# Reading an antibody interface, one mutant at a time

The surface this antibody covers has a helical stretch on one side, a pair of strands on the other, and a polar loop between them. It belongs to a DUF2835 domain-containing protein from a Halieaceae bacterium.

Target sequence: MAHSIFSISLTTRQILPFYEGSKHRIVVKTERGTTISLPWSVLQPYVTDSGLTGSFVITYDAAGKWKEMRKL

Starting antibody Fv: VH: EVQLVESGGGLVQPGRSLRLSCAASGFTYRTLFMHWVRQAPGKGLEWVSGILLKSGITGYADSVKGRFTISRDNAKNSLYLQMNSLRAEDTALYYCAKSGVFDDSDNSYRRVWGQGTMVTVSS VL: DIQMTQSPSSVSASVGDRVTITCRATQGISSNLAWYQQKPGKAPKLLIYAASKLQSGVPSRFSGSGSGTDFTLTISSLQPEDFATYYCQQSYNYPYTFGGGTKVEIK

Computed backbone of the complex, before any changes:
């Protein structure tokens, strides 16, 4: 089963466009150097009053489809 | 100028319930979170509960999980804390706070606190 | 839960002294740390957010540093109005725990 790991650090100001709805997707860079486009909705639950900071693992099913995301 | 005013505190017996309210006035900036923080007499600060406004996701300190419920009424610009099964260790001054800064020119509103409402749980 | 260990618990200092307060997290919190000042009978006042960023209206004698697990609040030259209790708070993960506090007293 394949996985991708990425880290992200955004301030509250940087998340403002997502909060206001003018942006809906974010591009992140994995530890292997590839890029992934994510819907903001998968990250929104992890927003804090200091912004969004953390490392995340995405796992894929056998068809390569997004299965789940978990904060490390 | 933003003001948060807590109310609903008082003296109650253990095992009883109490509902705290927090009314916001002055303005509604793009607030990310609203929180309850408490301070027992002579003790430090303890985060109690928070709510993320857009998602509605709530969080609770382990000491209150299952007994307290945070909620918000956007129409009334108010935050609530329903406190059930109260214990002596819940005795504290309860502060309401809001967090969020989306306006560079006015980061004085980044974190705003009320004056607190006192809850005493005693036989 | 992330625990915040704050030290010292109290310090006696004179006006003009340099005061350093530390806060240590039980796991990495990146820069998700705030410092608060609280005077008796008053709500806490934010001094530093994002570990090192000075809140609007806070004197430049206050500074914050650190990332990961170890954080420091420094008052470069203590003033009479700085005698208070100081708290750190992490906002990396719920519950957003506070340090135990540091009381700064006049010597």
């Amino acid at each position: 089963m394949a996985h991708s790991i990425f880290s992200i650090s955004l301030t509250t100001r940087q998340i403002l466009p997502f909060y206001e709805g003018s942006k809906h997707r974010i591009v992140v860079k994995t530890e292997r150097g590839t890029t992934i486009s994510l819907p903001w909705s998968v990250l929104q639950p992890y927003v804090t009053d200091s912004g969004l900071t953390g490392s995340f693992v995405i796992t894929y099913d056998a068809a390569g489809k997004w299965k789940e995301m978990r904060k490390l | 100028e933003v003001q948060l005013v807590e109310s609903g505190g008082g003296l109650v017996q253990p095992g009883r319930s109490l509902r705290l309210s927090c009314a916001a006035s002055g303005f509604t900036y793009r607030t990310l979170f609203m929180h309850w923080v408490r301070q027992a007499p002579g003790k430090g600060l303890e985060w109690v509960s928070g709510i993320l406004l857009k998602s509605g996701i709530t969080g609770y300190a382990d000491s209150v999980k299952g007994r307290f419920t945070i909620s918000r009424d956007n129409a009334k610009n108010s935050l609530y804390l329903q406190m059930n099964s109260l214990r002596a260790e819940d005795t504290a001054l309860y502060y309401c706070a809001k967090s969020g800064v989306f306006d560079d020119s006015d980061n004085s509103y980044r974190r705003v606190w009320g004056q607190g409402t006192m809850v005493t749980v005693s036989s | 839960d992330i625990q915040m260990t704050q030290s010292p618990s109290s310090v006696s200092a004179s006006v003009g002294d340099r005061v350093t307060i530390t806060c240590r997290a039980t796991q990495g919190i990146s820069s998700n740390l705030a410092w608060y000042q609280q005077k008796p009978g008053k709500a806490p006042k934010l001094l530093i957010y994002a570990a090192s960023k000075l809140q609007s209206g806070v004197p430049s004698r206050f500074s914050g540093s650190g990332s990961g697990t170890d954080f420091t609040l420094t008052i470069s030259s203590l003033q009479p109005e700085d005698f208070a209790t100081y708290y750190c708070q992490q906002s990396y993960n719920y519950p957003y725990t506070f340090g135990g506090g540091t009381k700064v007293e006049i010597k």

Antibody residues carry H: for the heavy chain or L: for the light chain, while target residues have no prefix. Numbering runs sequentially along each chain, without a standard antibody scheme.

At the start, the heavy chain covers the helical stretch from Thr12 to Tyr19, the light chain reaches the strand residues Gly54 and Lys71, and both meet the loop from Val47 to Ser50. Each mutant is compared with the parent, the best design so far. All structures and changes in binding are computed predictions, with no measurement to confirm them.

## 1. What do H:Val101→Ile, H:Arg111→Ala and L:Tyr92→Ser do together?

Predicted stability stays about the same, and the parent is kept. In the parent's CDR-H3, H:Val101 hydrogen-bonds to Thr12 through its backbone and H:Arg111 forms a salt bridge with Asp49. L:Tyr92, in CDR-L3, lies against Gly54 and Lys71. Alanine cannot keep the salt bridge, but the mutant's pose is too uncertain to show what compensates, if anything.

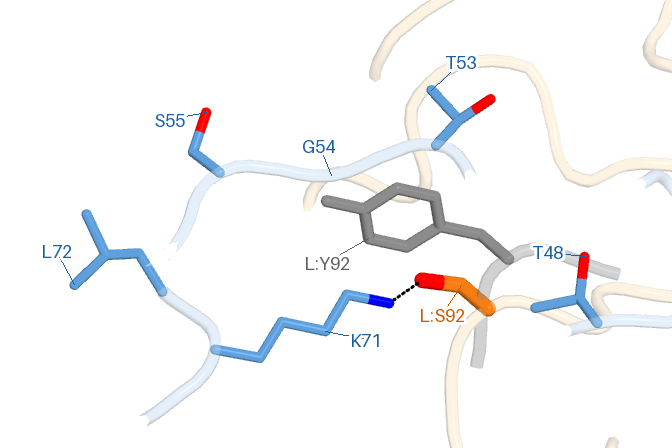
L:Tyr92→Ser near Gly54 and Lys71, with the old side chain gray, the new one orange and target residues blue. Each close-up shows one of several predicted models, with close polar atoms joined by dashes; the discussion ignores those that don't recur across predictions.

## 2. How does H:Phe102→Tyr affect the complex?

It makes little predicted difference and is not kept. The CDR-H3 phenylalanine rests on Leu16 and Tyr19, whereas tyrosine sits against Thr12 and hydrogen-bonds to it and to the Asp49 backbone. H:Asp103 gains a salt bridge with Arg13, while H:Ser55 leaves Gln44. The gains and losses seem to cancel.

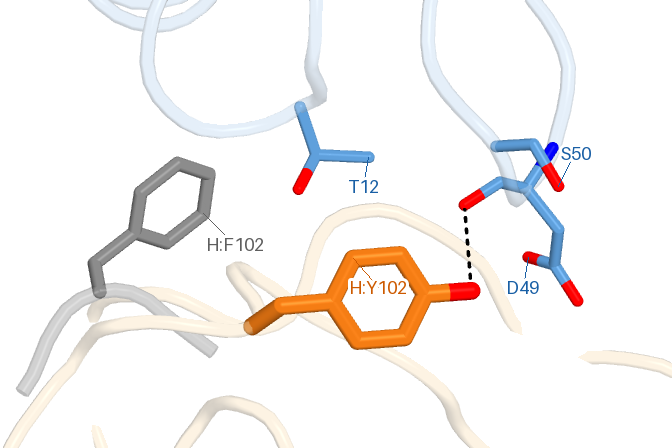
H:Phe102→Tyr near Thr12, Asp49 and Ser50, with the old binder laid onto the new pose.

## 3. What happens with L:Tyr92→Ser alone?

The complex is predicted to be about as stable as before, so the parent stands. Besides covering Gly54 and Lys71, the tyrosine hydrogen-bonds to Lys71 through its backbone, which serine could also do. That might explain the tolerance, though the mutant has no reliable pose to check.

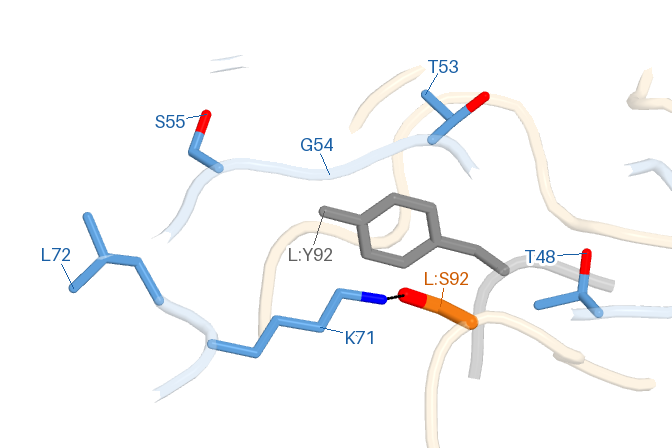
L:Tyr92→Ser beside Thr53, Gly54 and Lys71.

## 4. What comes of H:Leu52→Val, L:Asn32→His and L:Asn93→Asp?

The trio is predicted to destabilize the complex and is dropped. In the parent, H:Leu52 (CDR-H2) touches Val47, L:Asn32 (CDR-L1) touches Ser50, and L:Asn93 (CDR-L3) hydrogen-bonds to Lys71. Reach, bulk and charge all change at once, and without a dependable pose no single mutation can be blamed.

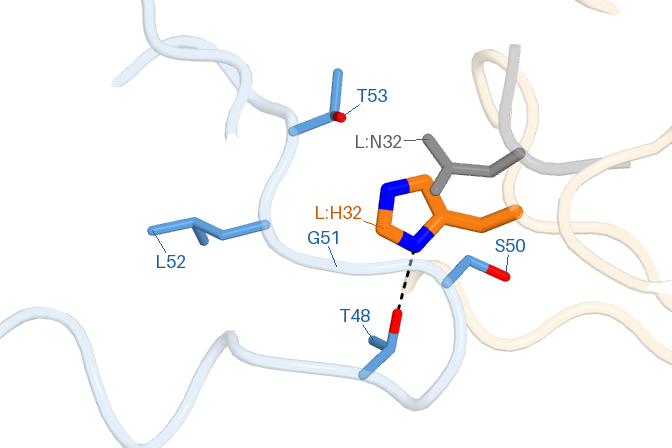
L:Asn32→His beside the target segment from Thr48 to Thr53.

## 5. How do H:Arg30→Lys, H:His35→Phe and L:Ser91→Gly fare?

Together they are predicted to destabilize the complex, leaving the parent in place. In CDR-H1, H:Arg30 forms a salt bridge with Glu20 and H:His35 grazes Asp49. L:Ser91, in CDR-L3, hydrogen-bonds to Thr48 and Ser50. Phenylalanine and glycine remove polar groups beside a polar loop, a plausible cost, but the new contacts are unresolved.

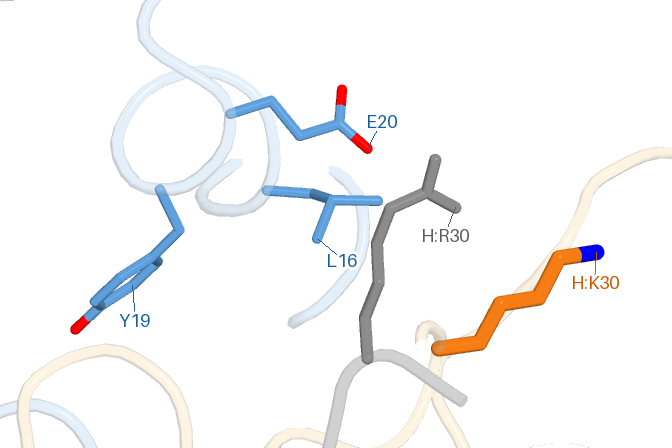
H:Arg30→Lys near Leu16, Tyr19 and Glu20.

## 6. What does L:Asn93→Asp do by itself?

Destabilization is the prediction, and asparagine stays. One might expect aspartate to turn the hydrogen bond with Lys71 into a salt bridge, yet no trustworthy pose emerges. The known contacts do not explain the loss, but a nearby opposite charge is clearly no guarantee of a gain.

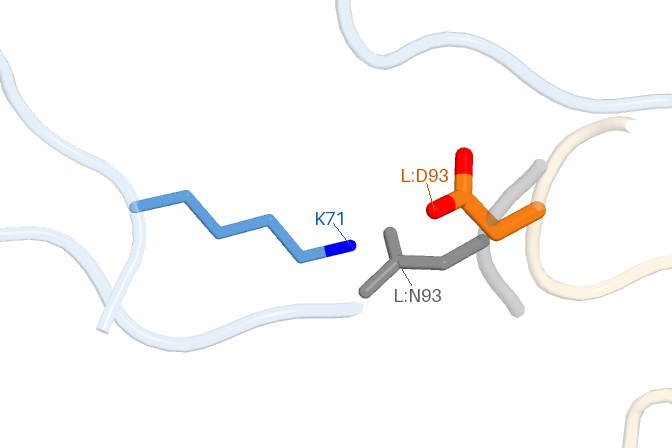
L:Asn93→Asp beside Lys71.

## 7. What is the effect of L:Tyr92→Leu?

Leucine is predicted to destabilize the complex and is set aside. Since serine is tolerated here, losing the ring over Gly54 and Lys71 cannot be the whole story. A branched, nonpolar side chain may fit this spot less well than a flat or small one, although the pose is too doubtful to tell.

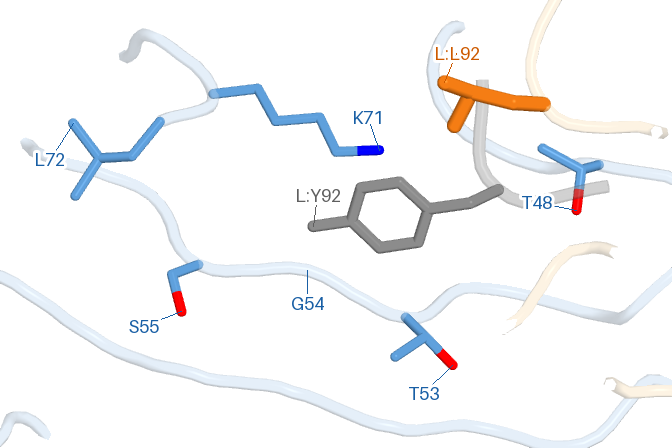
L:Tyr92→Leu near Gly54, Ser55 and Lys71.

## 8. Where does H:Leu32→Lys lead?

This mutation is predicted to destabilize the complex, so the parent remains. The CDR-H1 leucine nestles against Thr12, Ile15 and Tyr19, a largely nonpolar helical patch. Lysine cannot be placed with confidence, but partly burying its charge there would probably be costly.

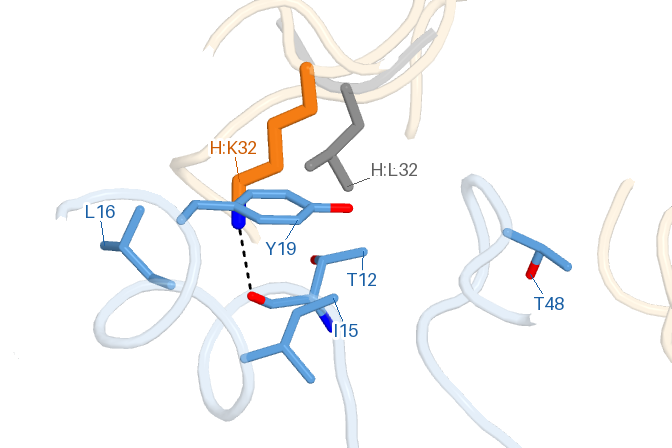
H:Leu32→Lys facing Thr12, Ile15 and Tyr19.

## 9. What follows from H:Val101→His, H:Arg111→Tyr and L:Asn32→Leu?

The combination is predicted to stabilize the complex, and it becomes the parent. H:His101 keeps the backbone hydrogen bond to Thr12. H:Tyr111 gives up the Asp49 salt bridge and only brushes the loop, while L:Leu32 trades packing on Ser50 for glancing contact with Thr48, Ser50 and Thr53.

The new contacts appear elsewhere: H:Leu32 meets Asp49, H:Phe102 meets Ile15, and H:Asp103 forms a salt bridge with Arg13. The benefit may come from the heavy-chain loops settling differently, and it cannot be credited to any one mutation.

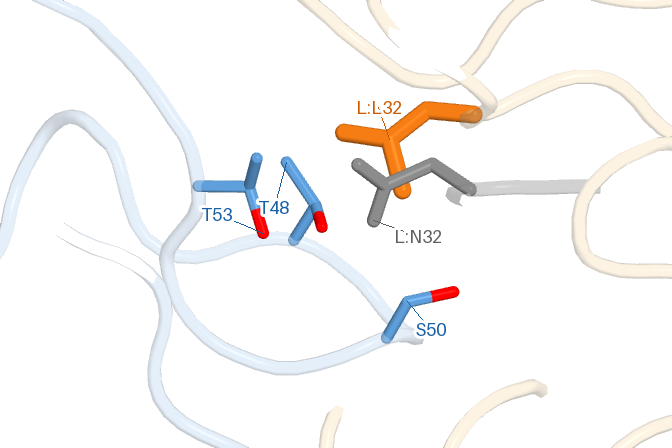
L:Asn32→Leu near Thr48, Ser50 and Thr53.

## 10. How does the complex respond to H:Ile57→Ser, L:Leu32→Arg and L:Asn93→Asp?

This set is predicted to destabilize it strongly and is discarded. In the parent, H:Ile57 (CDR-H2) leans on Gln44 and Pro45, L:Leu32 skims the central loop, and L:Asn93 engages Lys71. The aspartate is already unfavorable alone in the earlier parent. Shrinking the isoleucine and adding a bulky arginine may compound that, but the pose is undetermined.

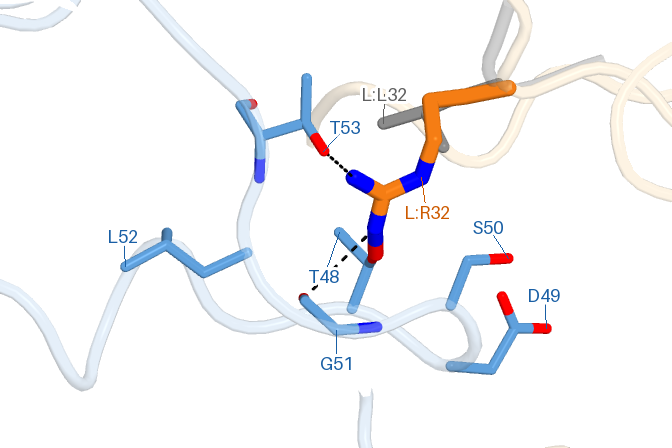
L:Leu32→Arg beside the target segment from Thr48 to Thr53.

## 11. What does H:Leu52→Asn change?

Asparagine is predicted to stabilize the complex and is carried into the new parent. Where leucine packs against Val47, the similarly sized amide hydrogen-bonds to Tyr19. H:Phe102 shifts from Ile15 to Thr12, H:Tyr109 reaches Ser50, and H:Leu32 lets go of Thr12 and Asp49. A polar partner for Tyr19 appears to be worth more than the lost nonpolar contact.

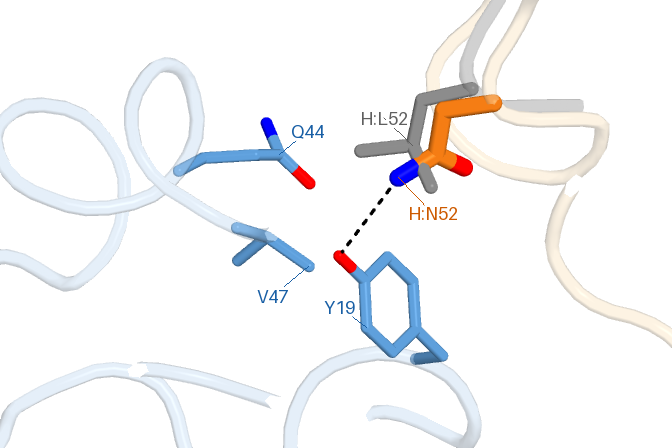
H:Leu52→Asn among Tyr19, Gln44 and Val47.

## 12. What do H:Gly100→Pro, H:His101→Val and H:Tyr111→Arg add up to?

They are predicted to destabilize the complex sharply, and none is kept. Two restore starting residues: valine retains the backbone bond to Thr12, and arginine regains its salt bridge with Asp49. H:His35 also bonds to Asp49, but H:Tyr109 leaves Ser50, and proline loses glycine's faint contact with Thr12 and Asp49.

Proline restricts the backbone and may distort CDR-H3, though its effect cannot be separated from the reversions. Extra polar contacts alone do not make a better design.

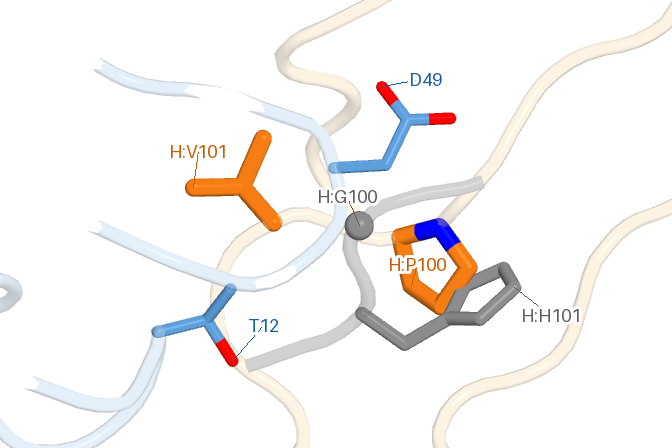
H:His101→Val and H:Gly100→Pro near Thr12 and Asp49.

## 13. What is the result of H:Phe33→Gln?

A large destabilization is predicted, so phenylalanine stays. Its ring, in CDR-H1, spans Val47, Thr48 and Asp49. A flexible, polar glutamine probably cannot supply the same broad surface, and the modelling finds no convincing pose for it.

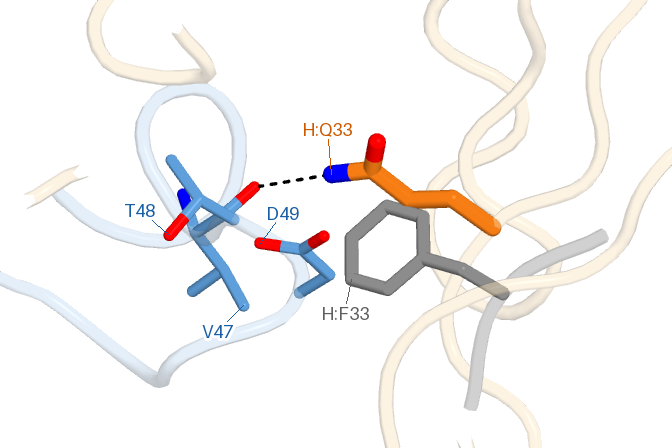
H:Phe33→Gln facing Val47, Thr48 and Asp49.

## 14. How does L:Tyr96→Gln play out?

Predicted stability is essentially unchanged, and the parent is retained. This CDR-L3 position exchanges packing on Thr48 for a hydrogen bond to Asp49. L:Ser91 gains a backbone bond to Ser50 and L:Tyr92 reaches Thr53, while H:Ile57 loses Pro45 and L:Tyr92 loses its bond to the Leu72 backbone. The trade looks roughly even.

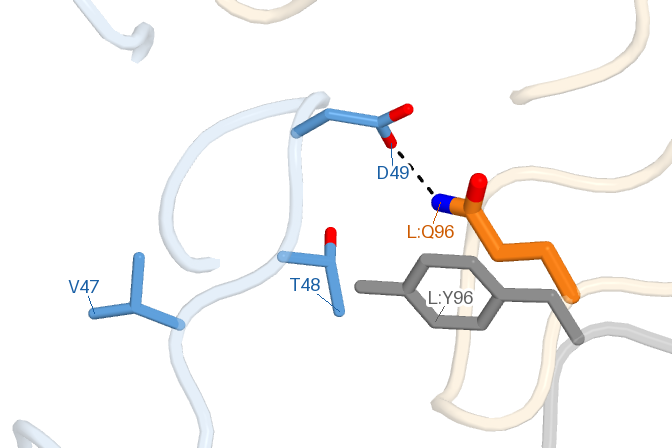
L:Tyr96→Gln near Val47, Thr48 and Asp49.

## 15. What happens with H:Ser99→Lys?

Lysine is predicted to destabilize the complex severely and goes no further. The serine, at the base of CDR-H3, sits against Asp49 and hydrogen-bonds to it. Lysine offers a complementary charge but is much longer, so crowding is a likely cause, although no firm pose shows it.

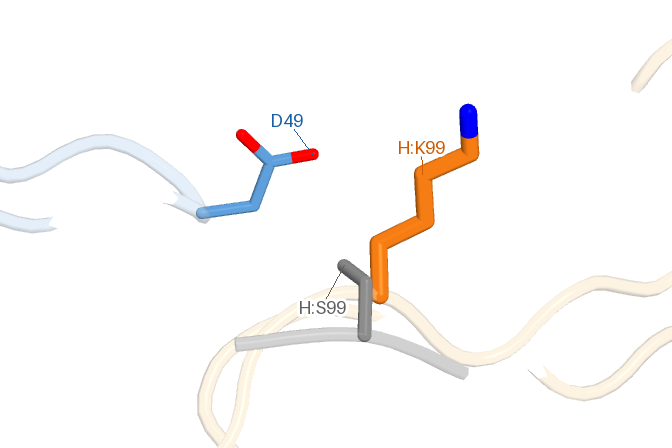
H:Ser99→Lys beside Asp49.

## 16. And what about H:Ser99→Asn?

This too is predicted to destabilize the complex, though less than lysine, and serine remains. Asparagine keeps both the packing and the hydrogen bond with Asp49, but H:Tyr109 slips off Ser50. The two substitutions suggest a tight space where added bulk disturbs the neighbors.

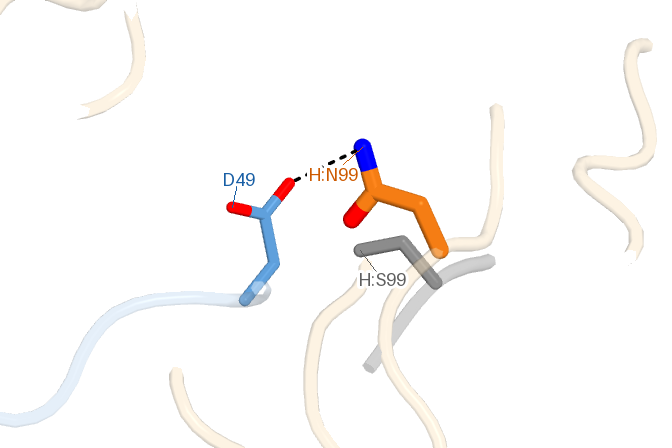
H:Ser99→Asn beside Asp49.

## 17. What does H:Phe33→His do?

The mutation is predicted to destabilize the complex greatly and is not adopted. Histidine keeps a flat ring, but one smaller and more polar than the ring covering Val47, Thr48 and Asp49. Its pose is uncertain, as with glutamine, and both results point to a need for a large nonpolar surface.

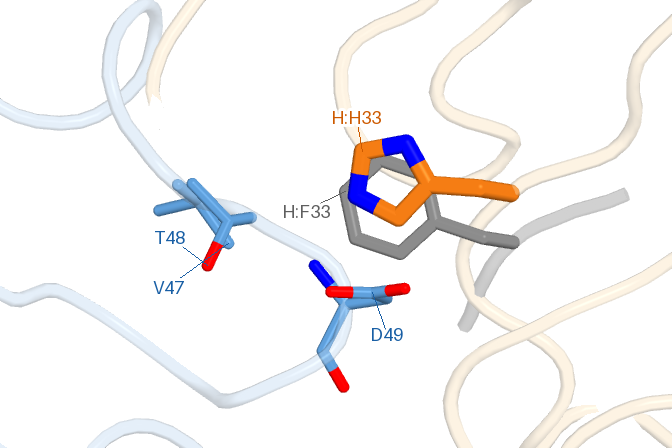
H:Phe33→His facing Val47, Thr48 and Asp49.

## 18. How does L:Tyr96→Ser fare?

Serine is predicted to stabilize the complex substantially, making this the new parent. It gives up tyrosine's packing on Thr48 and has no lasting target contact of its own. H:Tyr109 now reaches Asp49, L:Ser91 bonds to Ser50 through its backbone, and L:Tyr92 meets Thr53. H:Phe102 leaves Tyr19, and L:Tyr92 releases Leu72.

The same light-chain shifts occur with glutamine, so they cannot account for the gain alone. The smaller serine may leave more room for the central loop to settle between the chains.

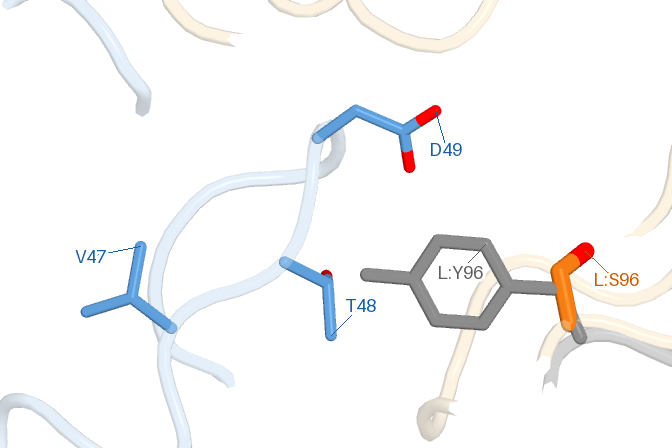
L:Tyr96→Ser near Val47, Thr48 and Asp49.

## What does this target want from a binder?

The best design carries H:Leu52→Asn, H:Val101→His, H:Arg111→Tyr, L:Asn32→Leu and L:Tyr96→Ser. Its modelled interface is confident, and it is predicted to form a far more stable complex than the starting antibody.

Final antibody Fv: VH: EVQLVESGGGLVQPGRSLRLSCAASGFTYRTLFMHWVRQAPGKGLEWVSGINLKSGITGYADSVKGRFTISRDNAKNSLYLQMNSLRAEDTALYYCAKSGHFDDSDNSYRYVWGQGTMVTVSS VL: DIQMTQSPSSVSASVGDRVTITCRATQGISSLLAWYQQKPGKAPKLLIYAASKLQSGVPSRFSGSGSGTDFTLTISSLQPEDFATYYCQQSYNYPSTFGGGTKVEIK

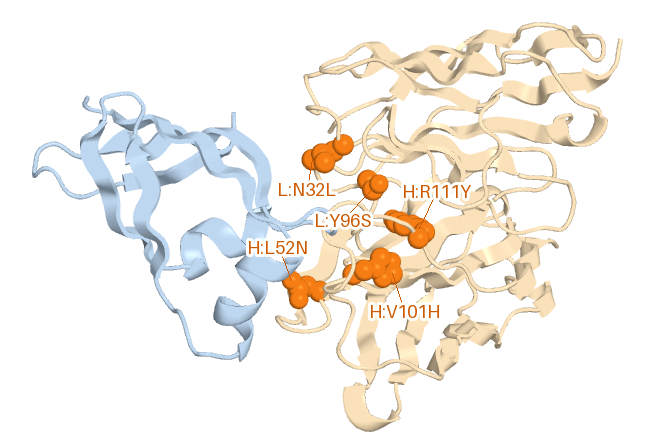
The whole final complex, with the target pale blue, the binder pale orange and side chains that differ from the start as orange spheres.

At the central loop, Val47 to Ser50, the predictions favor a large nonpolar ring at H:33, a small hydrogen-bonding serine at H:99 and a small side chain at L:96. H:Ser108, H:Tyr109, L:Ser91 and L:Tyr94 complete the contacts there. Asp49 is well served by neutral partners, with no need for a salt bridge.

On the helical side, they favor a nonpolar residue at H:32 and an amide at H:52, both against Tyr19, with H:Phe102 on Thr12 and Leu16. On the strands, they favor neutral L:Asn93 at Lys71, with tyrosine at L:92, where serine is also tolerated. H:His101, H:Tyr111 and L:Leu32 are supported only as a group.

The predictions argue against polar replacements for H:Phe33, extra bulk at H:99, lysine at H:32, leucine at L:92 and aspartate at L:93. Proline at H:100 and arginine at L:32 are suspect, though neither is tested alone. Overall, the modelled complex rewards a close, uncrowded fit around the central loop more than it rewards matching charges.